# An antibody Fv against the phage tail tube protein GTA-gp10

The surface this antibody covers is mostly helical, with leucine, methionine and several small residues lying among charged side chains. It belongs to GTA-gp10, a phage tail tube protein from Comamonadaceae.

Target sequence: MDHKNKNDDFEITPKLVFDLNLALYLDLVAALEGAGAITYRQMAARVLNISMDARADGEAGLSTVLEGVAKGFAGQSDGLSIELLKAARGLREDEAMGDIPMRPDLG

Starting design: VH: EVQLVQSGAEVKKPGASVKVSCKASGYNFDLTITHWVRQAPGQGLEWIGGIILIDGYTVYRRKFQGRVTMTADTSTSTVYMELSSLRSEDTAVYYCARDLGGGILDVWGQGTLVTVSS VL: DVQVTQSPSSLSASVGDRVTITCRSSQSLQDIFGINYLSWYLHKPGKAPQLLIYEASTRASGVPDRFSGSGSGTDFTLTISSLQPEDFATYYCMQGYTLPATFGQGTKVEIK

Structure prediction before any mutation:
């Protein structure tokens, strides 16, 4: 009963799509930084500017995510780090179970 | 200890300019947004604008556009707000405040009284 | 611009009273992640404003348990469960959903 394969765990969810795109973006930025084409400080500033414009446009949710990404590039403890985002790309059954408000009270 | 320390009170005549400083200490300021908020006598709090310390990027409230300039000096962790063409209705206490993220103003400066009178 | 309106504008209360202040926004302050961009501040004359509550219901560090926030979307409430002498002040709600950030007109809590 506890055997699993890739097909049993693979679902296309909004969370999976978000995690995938963010992981690919962060990997690209890391590759560009490693090649000397950009710095993480430059990326942090660019992303934070976008976050402020997003908030001015009434996109508060987008602005908040962008703030986290910018803090991650800067290495701040309260930012979205590459390590945290890699962990978040994992599909956790406990997160899904944690979102279930309660067992049905259908005695 | 996280602090925002502002410059001292100013008395100005109508038509002049004032520049208020806000020095930050005790936290990493590179990616912080600093907001400026004022309170005129007998009035509530009014947002003026915000600045990102790392590169000086700004957004101003429309009514101040053209009269306000915010700048940052990352080497001294100081932000500045300059308000020009002062009028008597600009008499207020001016505050700087740190944005924790998501527009949350968690640390405020002590305030700078600017008085505009003839 | 998003407007926030507080009620009441002022109130008189005694030490130990339960105090409730409401804040209503002209549009929802809740994003697609469920975050409510509503914060509450305490302001005493001659002092800097002090953050009390953020994200509608999260108490800021060092703020006593008697302060609580509730609500979502457009309707929000600050509650002081047992008013203390140091709580006589003006209270402001603020929306951080969009720029310009906007404050309620304030609620002055006075000694009865």
């Amino acid at each position: 009963m506890d055997h699993k394969n890739k097909n049993d765990d693979f679902e296309i969810t909004p969370k999976l799509v978000f995690d995938l795109n963010l992981a690919l973006y962060l990997d690209l930025v890391a590759a560009l930084e490693g090649a000397g084409a950009i710095t993480y400080r430059q990326m942090a500033a660019r992303v934070l500017n976008i976050s402020m414009d997003a908030r001015a446009d009434g996109e508060a949710g987008l602005s908040t995510v962008l703030e986290g990404v910018a803090k991650g590039f800067a290495g701040q403890s309260d930012g979205l780090s590459i390590e945290l985002l890699k962990a978040a790309r994992g599909l956790r059954e406990d997160e899904a179970m944690g979102d279930i408000p309660m067992r049905p009270d259908l005695g | 200890e996280v602090q925002l320390v502002q410059s001292g009170a100013e008395v100005k005549k109508p038509g002049a300019s004032v520049k208020v400083s806000c020095k930050a200490s005790g936290y990493n300021f590179d990616l912080t947004i600093t907001h400026w908020v004022r309170q005129a006598p007998g009035q509530g709090l009014e947002w003026i604008g915000g600045i990102i310390l790392i590169d000086g990027y700004t957004v101003y409230r429309r009514k101040f556009q053209g009269r306000v300039t915010m700048t940052a000096d990352t080497s001294t962790s100081t932000v500045y707000m300059e308000l020009s063409s002062l009028r008597s209705e600009d008499t207020a206490v001016y505050y700087c405040a740190r944005d924790l993220g998501g527009g949350i103003l968690d640390v405020w400066g002590q305030g700078t009284l600017v008085t505009v009178s003839s | 611009d998003v407007q926030v309106t507080q009620s009441p504008s002022s109130l008189s209360a005694s030490v130990g009273d339960r105090v409730t202040i409401t804040c209503r926004s002209s549009q929802s302050l809740q994003d697609i992640f469920g975050i409510n961009y509503l914060s509450w501040y305490l302001h005493k004359p001659g002092k800097a404003p002090q953050l009390l509550i953020y994200e509608a219901s999260t108490r800021a560090s060092g703020v006593p348990d008697r302060f609580s926030g509730s609500g979502s979307g457009t309707d929000f409430t600050l509650t002081i469960s047992s008013l203390q002498p140091e709580d006589f002040a003006t209270y402001y709600c603020m929306q951080g959903y969009t720029l310009p950030a906007t404050f309620g007109q304030g609620t002055k809590v006075e000694i009865k």

Every verdict on binding, like every structure here, is computed rather than measured.

Numbering runs sequentially along each chain. Binder residues are marked heavy or light; all others are the target's. Each variant is made from, and compared with, the parent sequence, meaning the best design so far.

## Heavy CDR2 and the surrounding loops

What is the verdict on heavy Asp55Tyr + light Thr98Tyr: tighter, looser or the same?

Prediction: Far looser. In the parent sequence, heavy Asp55 hydrogen-bonds to target Asn49, and light Thr98 to the backbone of target Arg55. With two bulky rings replacing these short polar groups, the variant has no reliable modelled position on the target.

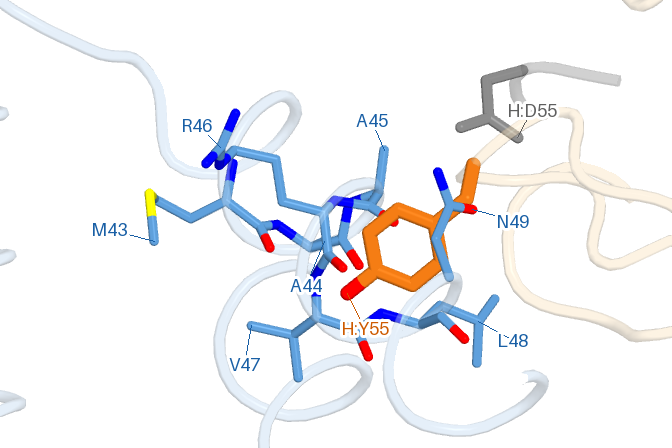
Heavy Asp55Tyr overlaid on the parent pose near target Ala45 and Asn49, with the old side chain gray, the new one orange and the target's residues blue. Only one of the repeated predictions is pictured each time, with dashes for its possible hydrogen bonds; the discussion ignores those that don't recur across predictions.

Would the antibody bind better or worse after heavy Asn28Tyr + heavy Asp55His + heavy Tyr57His?

Prediction: Much worse, apparently. Heavy Asn28 only grazes target Gln76, but heavy Asp55 and heavy Tyr57 hydrogen-bond to Asn49 and Asp53. The variant's placement is uncertain, perhaps because the histidines cannot reproduce those bonds.

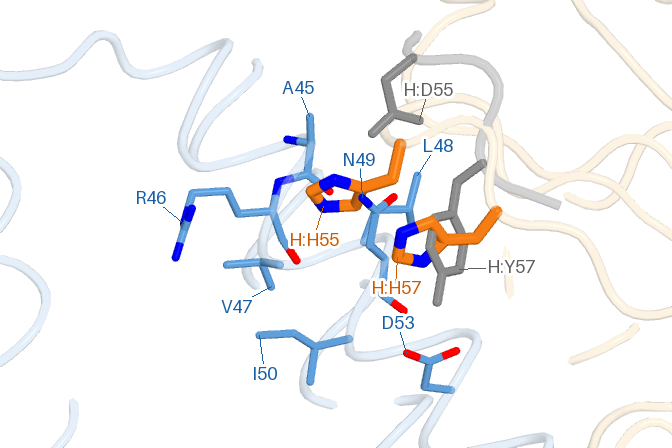
Heavy Tyr57His and heavy Asp55His overlaid on the parent pose, beside target Asn49 and Asp53.

Does heavy Asn28Lys + heavy Gly103Tyr + light Gly96Trp help or harm binding?

Prediction: It harms it greatly, and no convincing complex emerges. Both glycines lie by target Arg55, to which light Gly96 makes a backbone hydrogen bond. Large rings may crowd that arginine, though the effects of the three mutations cannot be separated.

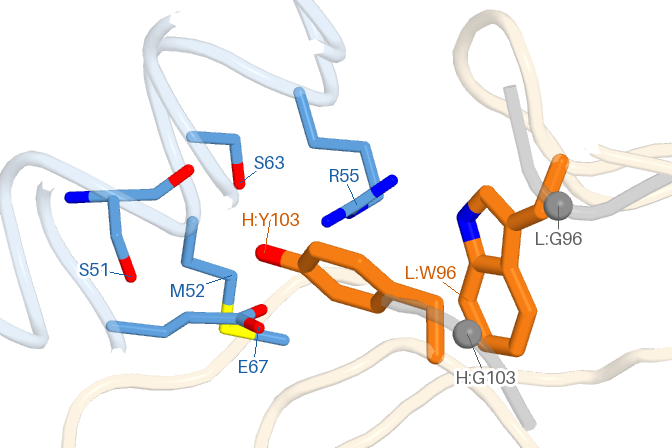
Heavy Gly103Tyr and light Gly96Trp overlaid on the parent pose, near target Met52, Arg55 and Glu67.

Following heavy Ile52His + heavy Gly102Glu, how does binding compare with the parent sequence?

Prediction: It is far worse, with no dependable pose. Heavy Ile52 rests against target Leu48, Asn49 and Met52, a largely nonpolar patch that probably suits histidine less well. Heavy Gly102 bonds through its backbone to target Glu67, which could repel a glutamate.

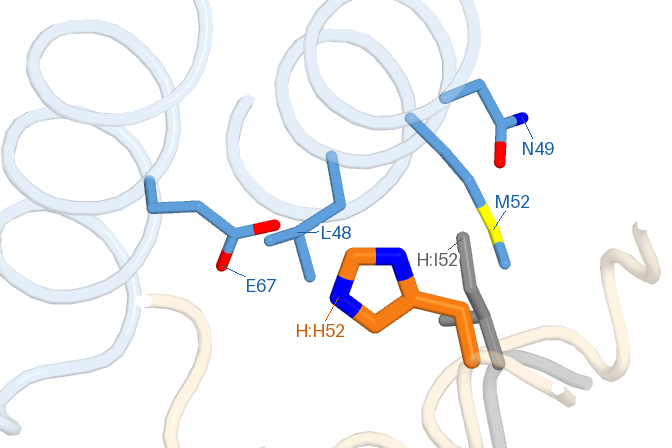
Heavy Ile52His with target Leu48, Asn49, Met52 and Glu67.

Will the target be held less tightly after heavy Ile52Glu + heavy Gly101Asn?

Prediction: Yes, much less tightly. The variant cannot be placed with confidence, but burying a charge against target Leu48 and Met52 is likely to be costly. Heavy Gly101 only brushes Glu67 and Lys71, although its flexibility may matter to the loop.

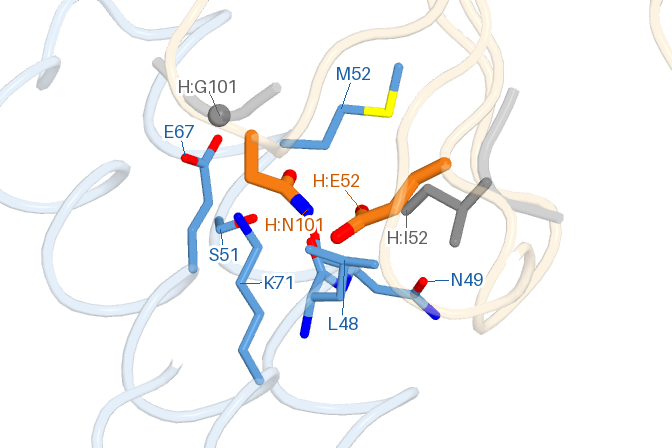
Heavy Ile52Glu and heavy Gly101Asn overlaid on the parent pose, near target Leu48, Met52, Glu67 and Lys71.

## Around target Leu48, Met52 and Arg55

Is binding tighter, looser or unchanged with heavy Ile52Leu + light Ile35Val + light Leu99Tyr?

Prediction: Far tighter, and this variant becomes the parent sequence. Light Tyr99 loses the leucine's backbone hydrogen bond to target Arg55, but still lies against Arg55 and Ala56 and now reaches Met52. Heavy Leu52 keeps only the Leu48 contact, and light Val35 gives up a faint touch on Thr64. Aromatic rings pack well against methionine and arginine, so the tyrosine is a plausible source of the gain, though it is not tested alone.

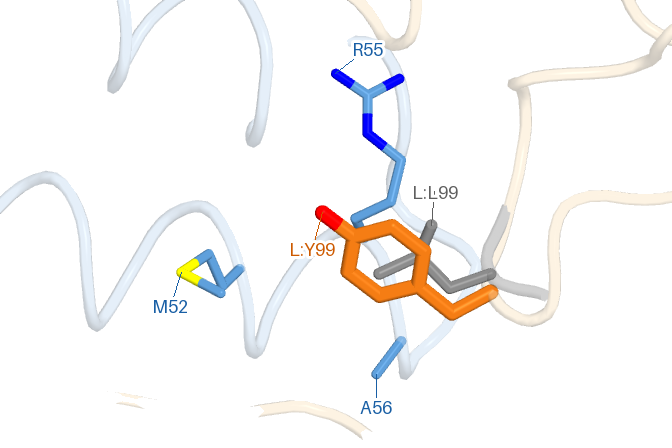
Light Leu99Tyr with target Met52, Arg55 and Ala56.

Should we expect better or worse binding from heavy Leu52Phe + light Gly96Ile?

Prediction: Far worse, and the model settles on no clear arrangement. Phenylalanine may be too large for the place where heavy Leu52 meets target Leu48. Equally, a branched side chain may disturb the backbone bond from light Gly96 to Arg55.

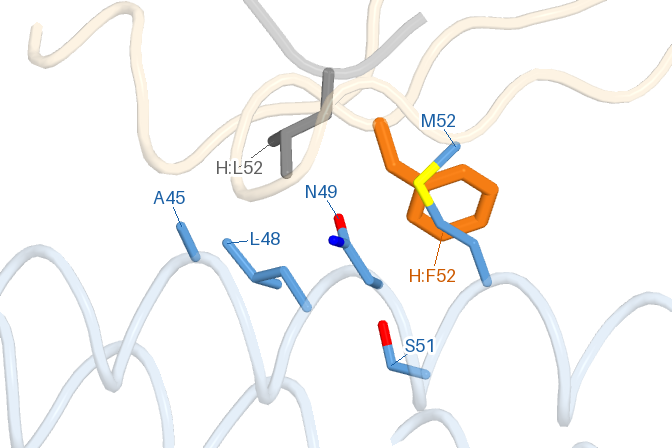
Heavy Leu52Phe overlaid on the parent pose, beside target Leu48, Asn49 and Met52.

Put plainly, does heavy Leu52Ile + heavy Gly102Ser help or harm?

Prediction: Neither, really, so the parent sequence stays. Heavy Ile52 regains target Asn49 and Met52, while heavy Ser102 keeps the backbone bond to Glu67 and adds a hydrogen bond to Thr64. More contacts need not mean tighter predicted binding, and heavy position 52 appears to accept either isomer.

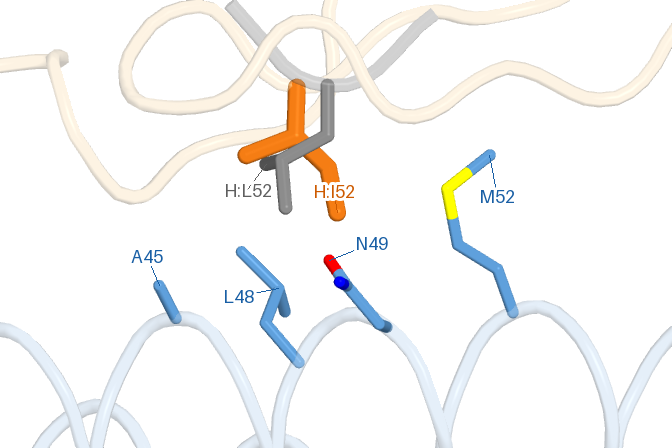
Heavy Leu52Ile with target Ala45, Leu48, Asn49 and Met52.

How does heavy Asp30Tyr + heavy Leu31Gln + heavy Gly102Ala compare with the parent sequence?

Prediction: It binds much worse, without a trustworthy pose. The mutations remove the salt bridge from heavy Asp30 to target Arg41 and put a polar amide where heavy Leu31 covers Ala44 and Leu48. Since serine seems tolerated at heavy position 102, these two changes are likelier causes than the alanine.

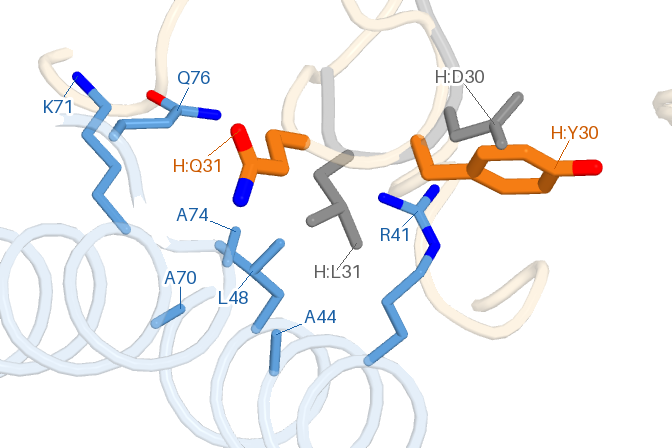
Heavy Leu31Gln and heavy Asp30Tyr overlaid on the parent pose, near target Arg41, Ala44 and Leu48.

Does the hold on the target weaken after heavy Gly50Lys + light Tyr99Leu?

Prediction: Yes, sharply, and the binding geometry becomes uncertain. The light chain loses its ring against target Met52, Arg55 and Ala56. Yet the starting design docks with light Leu99, so suspicion also falls on the long, charged lysine, placed where heavy Gly50 just reaches Met52.

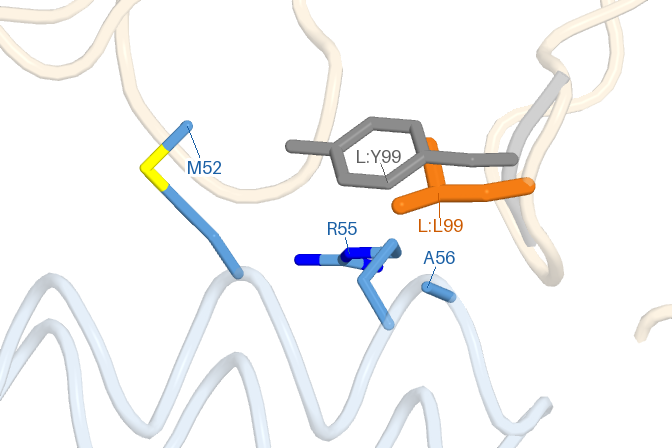
Light Tyr99Leu overlaid on the parent pose, beside target Met52, Arg55 and Ala56.

## Heavy CDR3 and its charged neighbours

What verdict would you give heavy Leu53Pro + heavy Leu100Glu: tighter, looser or the same?

Prediction: Tighter, and both mutations pass into the parent sequence. Heavy position 53 has no lasting target contact before or after. Heavy Glu100 keeps the backbone hydrogen bond to target Lys71 but sits near the like charge of Asp78. These contacts do not explain the gain.

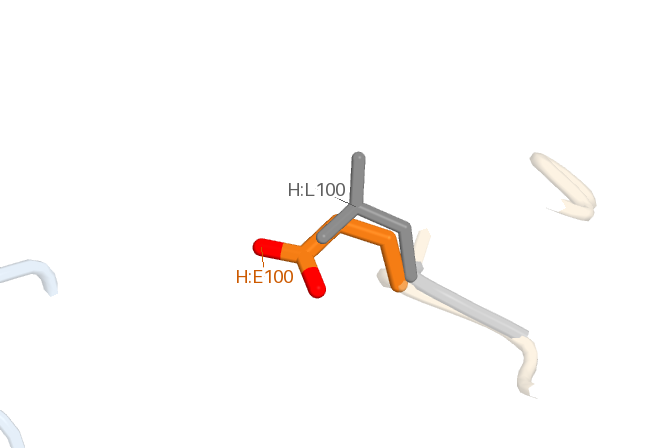
Heavy Leu100Glu, with no target residue close enough to be drawn.

Would binding be better or worse after heavy Gly103Glu + light Tyr37His + light Thr98Met?

Prediction: Neither; it should be similar, and the parent sequence is kept. Heavy Glu103 gains a salt bridge to target Arg55 but approaches the negative Glu67. Light His37 still touches Ala60, trading hydrogen bonds to Thr64 and the Ala60 backbone for one to Arg55. Light Met98 meets Gly58 and drops the bond to the Arg55 backbone, while light Tyr99 picks one up. Gains and losses may cancel.

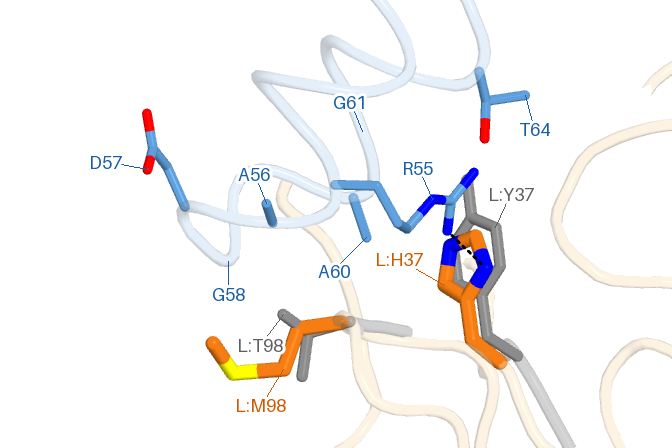
Light Tyr37His and light Thr98Met with target Arg55, Gly58, Ala60 and Thr64.

Is heavy Glu100Thr + heavy Gly101Asp a help or a harm?

Prediction: Neither, and the mutations are not carried forward. Heavy Thr100 avoids the like charge of target Asp78 but loses the backbone bond to Lys71, while heavy Asp101 forms a salt bridge with that lysine. One link to Lys71 seems to substitute for the other.

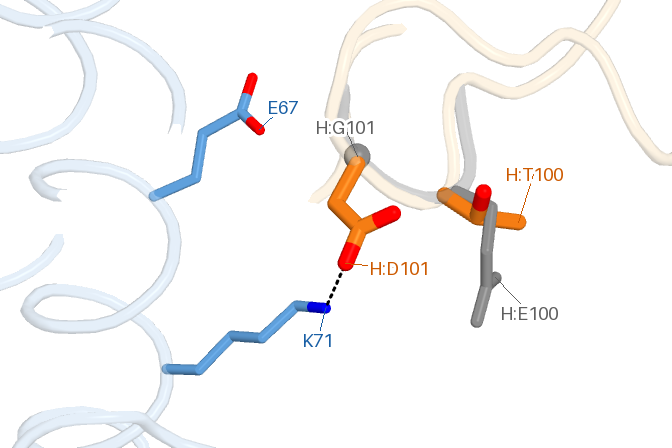
Heavy Gly101Asp and heavy Glu100Thr with target Glu67 and Lys71.

## The light chain's aromatic residues

After light Phe33Arg + light Tyr97Asn + light Tyr99Ala, where does binding stand against the parent sequence?

Prediction: It is far weaker. Light Phe33 lies on target Gly61 and Val65, which the arginine merely skims. Light Asn97 keeps Ala60 but loses Gly58. Light Ala99 retains Ala56 and gains a backbone bond to Arg55, but no longer packs against that arginine or Met52. Losing three broad rings probably outweighs the contacts gained nearby.

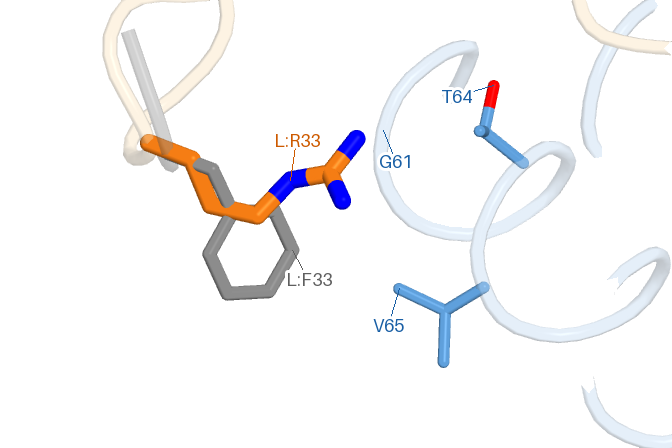
Light Phe33Arg near target Gly61, Thr64 and Val65, with the parent overlaid on the variant's pose.

Will the target be bound less tightly after light Tyr97Arg + light Tyr99Gln?

Prediction: Yes, far less tightly. Light Arg97 loses target Gly58, and light Gln99 reaches Arg55 and Ala56 but not Met52. Between them, light Thr98 exchanges its bond to the Arg55 backbone for contact with Gly58. Flexible polar side chains look like poor substitutes for this pair of rings.

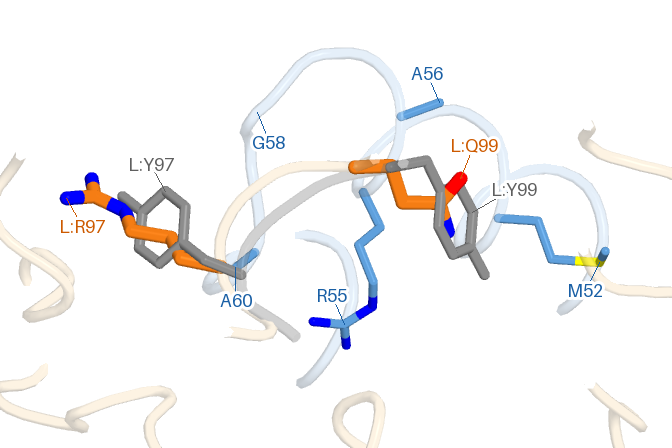
Light Tyr99Gln and light Tyr97Arg with target Met52, Arg55, Ala56, Gly58 and Ala60.

## The whole interface

The best design carries heavy Ile52Leu + heavy Leu53Pro + heavy Leu100Glu + light Ile35Val + light Leu99Tyr. Its interface is modelled with confidence, and it is predicted to bind far better than the starting design.

Final design: VH: EVQLVQSGAEVKKPGASVKVSCKASGYNFDLTITHWVRQAPGQGLEWIGGILPIDGYTVYRRKFQGRVTMTADTSTSTVYMELSSLRSEDTAVYYCARDEGGGILDVWGQGTLVTVSS VL: DVQVTQSPSSLSASVGDRVTITCRSSQSLQDIFGVNYLSWYLHKPGKAPQLLIYEASTRASGVPDRFSGSGSGTDFTLTISSLQPEDFATYYCMQGYTYPATFGQGTKVEIK

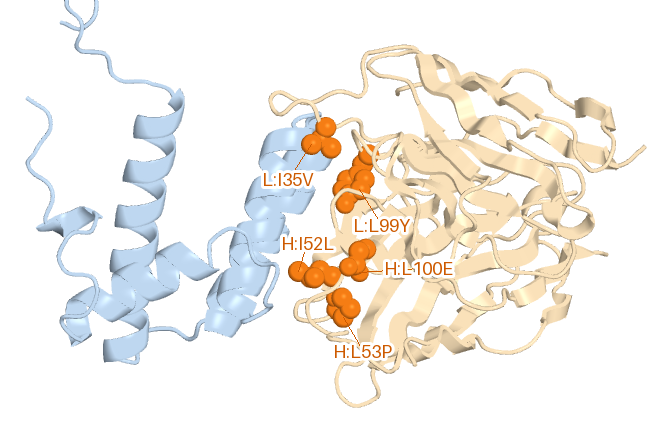
The final complex, with the target pale blue, the binder pale orange and side chains that differ from the start as orange spheres.

What, then, does this target want? Every variant combines mutations, so the lessons for single positions are inferences. On the heavy chain, the predictions favor aliphatic side chains against target Leu48: leucine at heavy 31, and leucine or isoleucine at heavy 52. Around these they favor keeping heavy Asp30, heavy Asp55 and heavy Tyr57 as polar partners for target Arg41, Asn49 and Asp53. Heavy Pro53 and heavy Glu100 are favored as a pair, although heavy CDR3 tolerates several small or acidic replacements.

On the light chain, the predictions favor rings: light Tyr99 across target Met52, Arg55 and Ala56, light Tyr97 over Gly58 and Ala60, and light Phe33 over Gly61 and Val65. They disfavor variants that strip away these rings, add bulk at light Gly96 or heavy Gly50, or put a charged or aromatic side chain at heavy 52.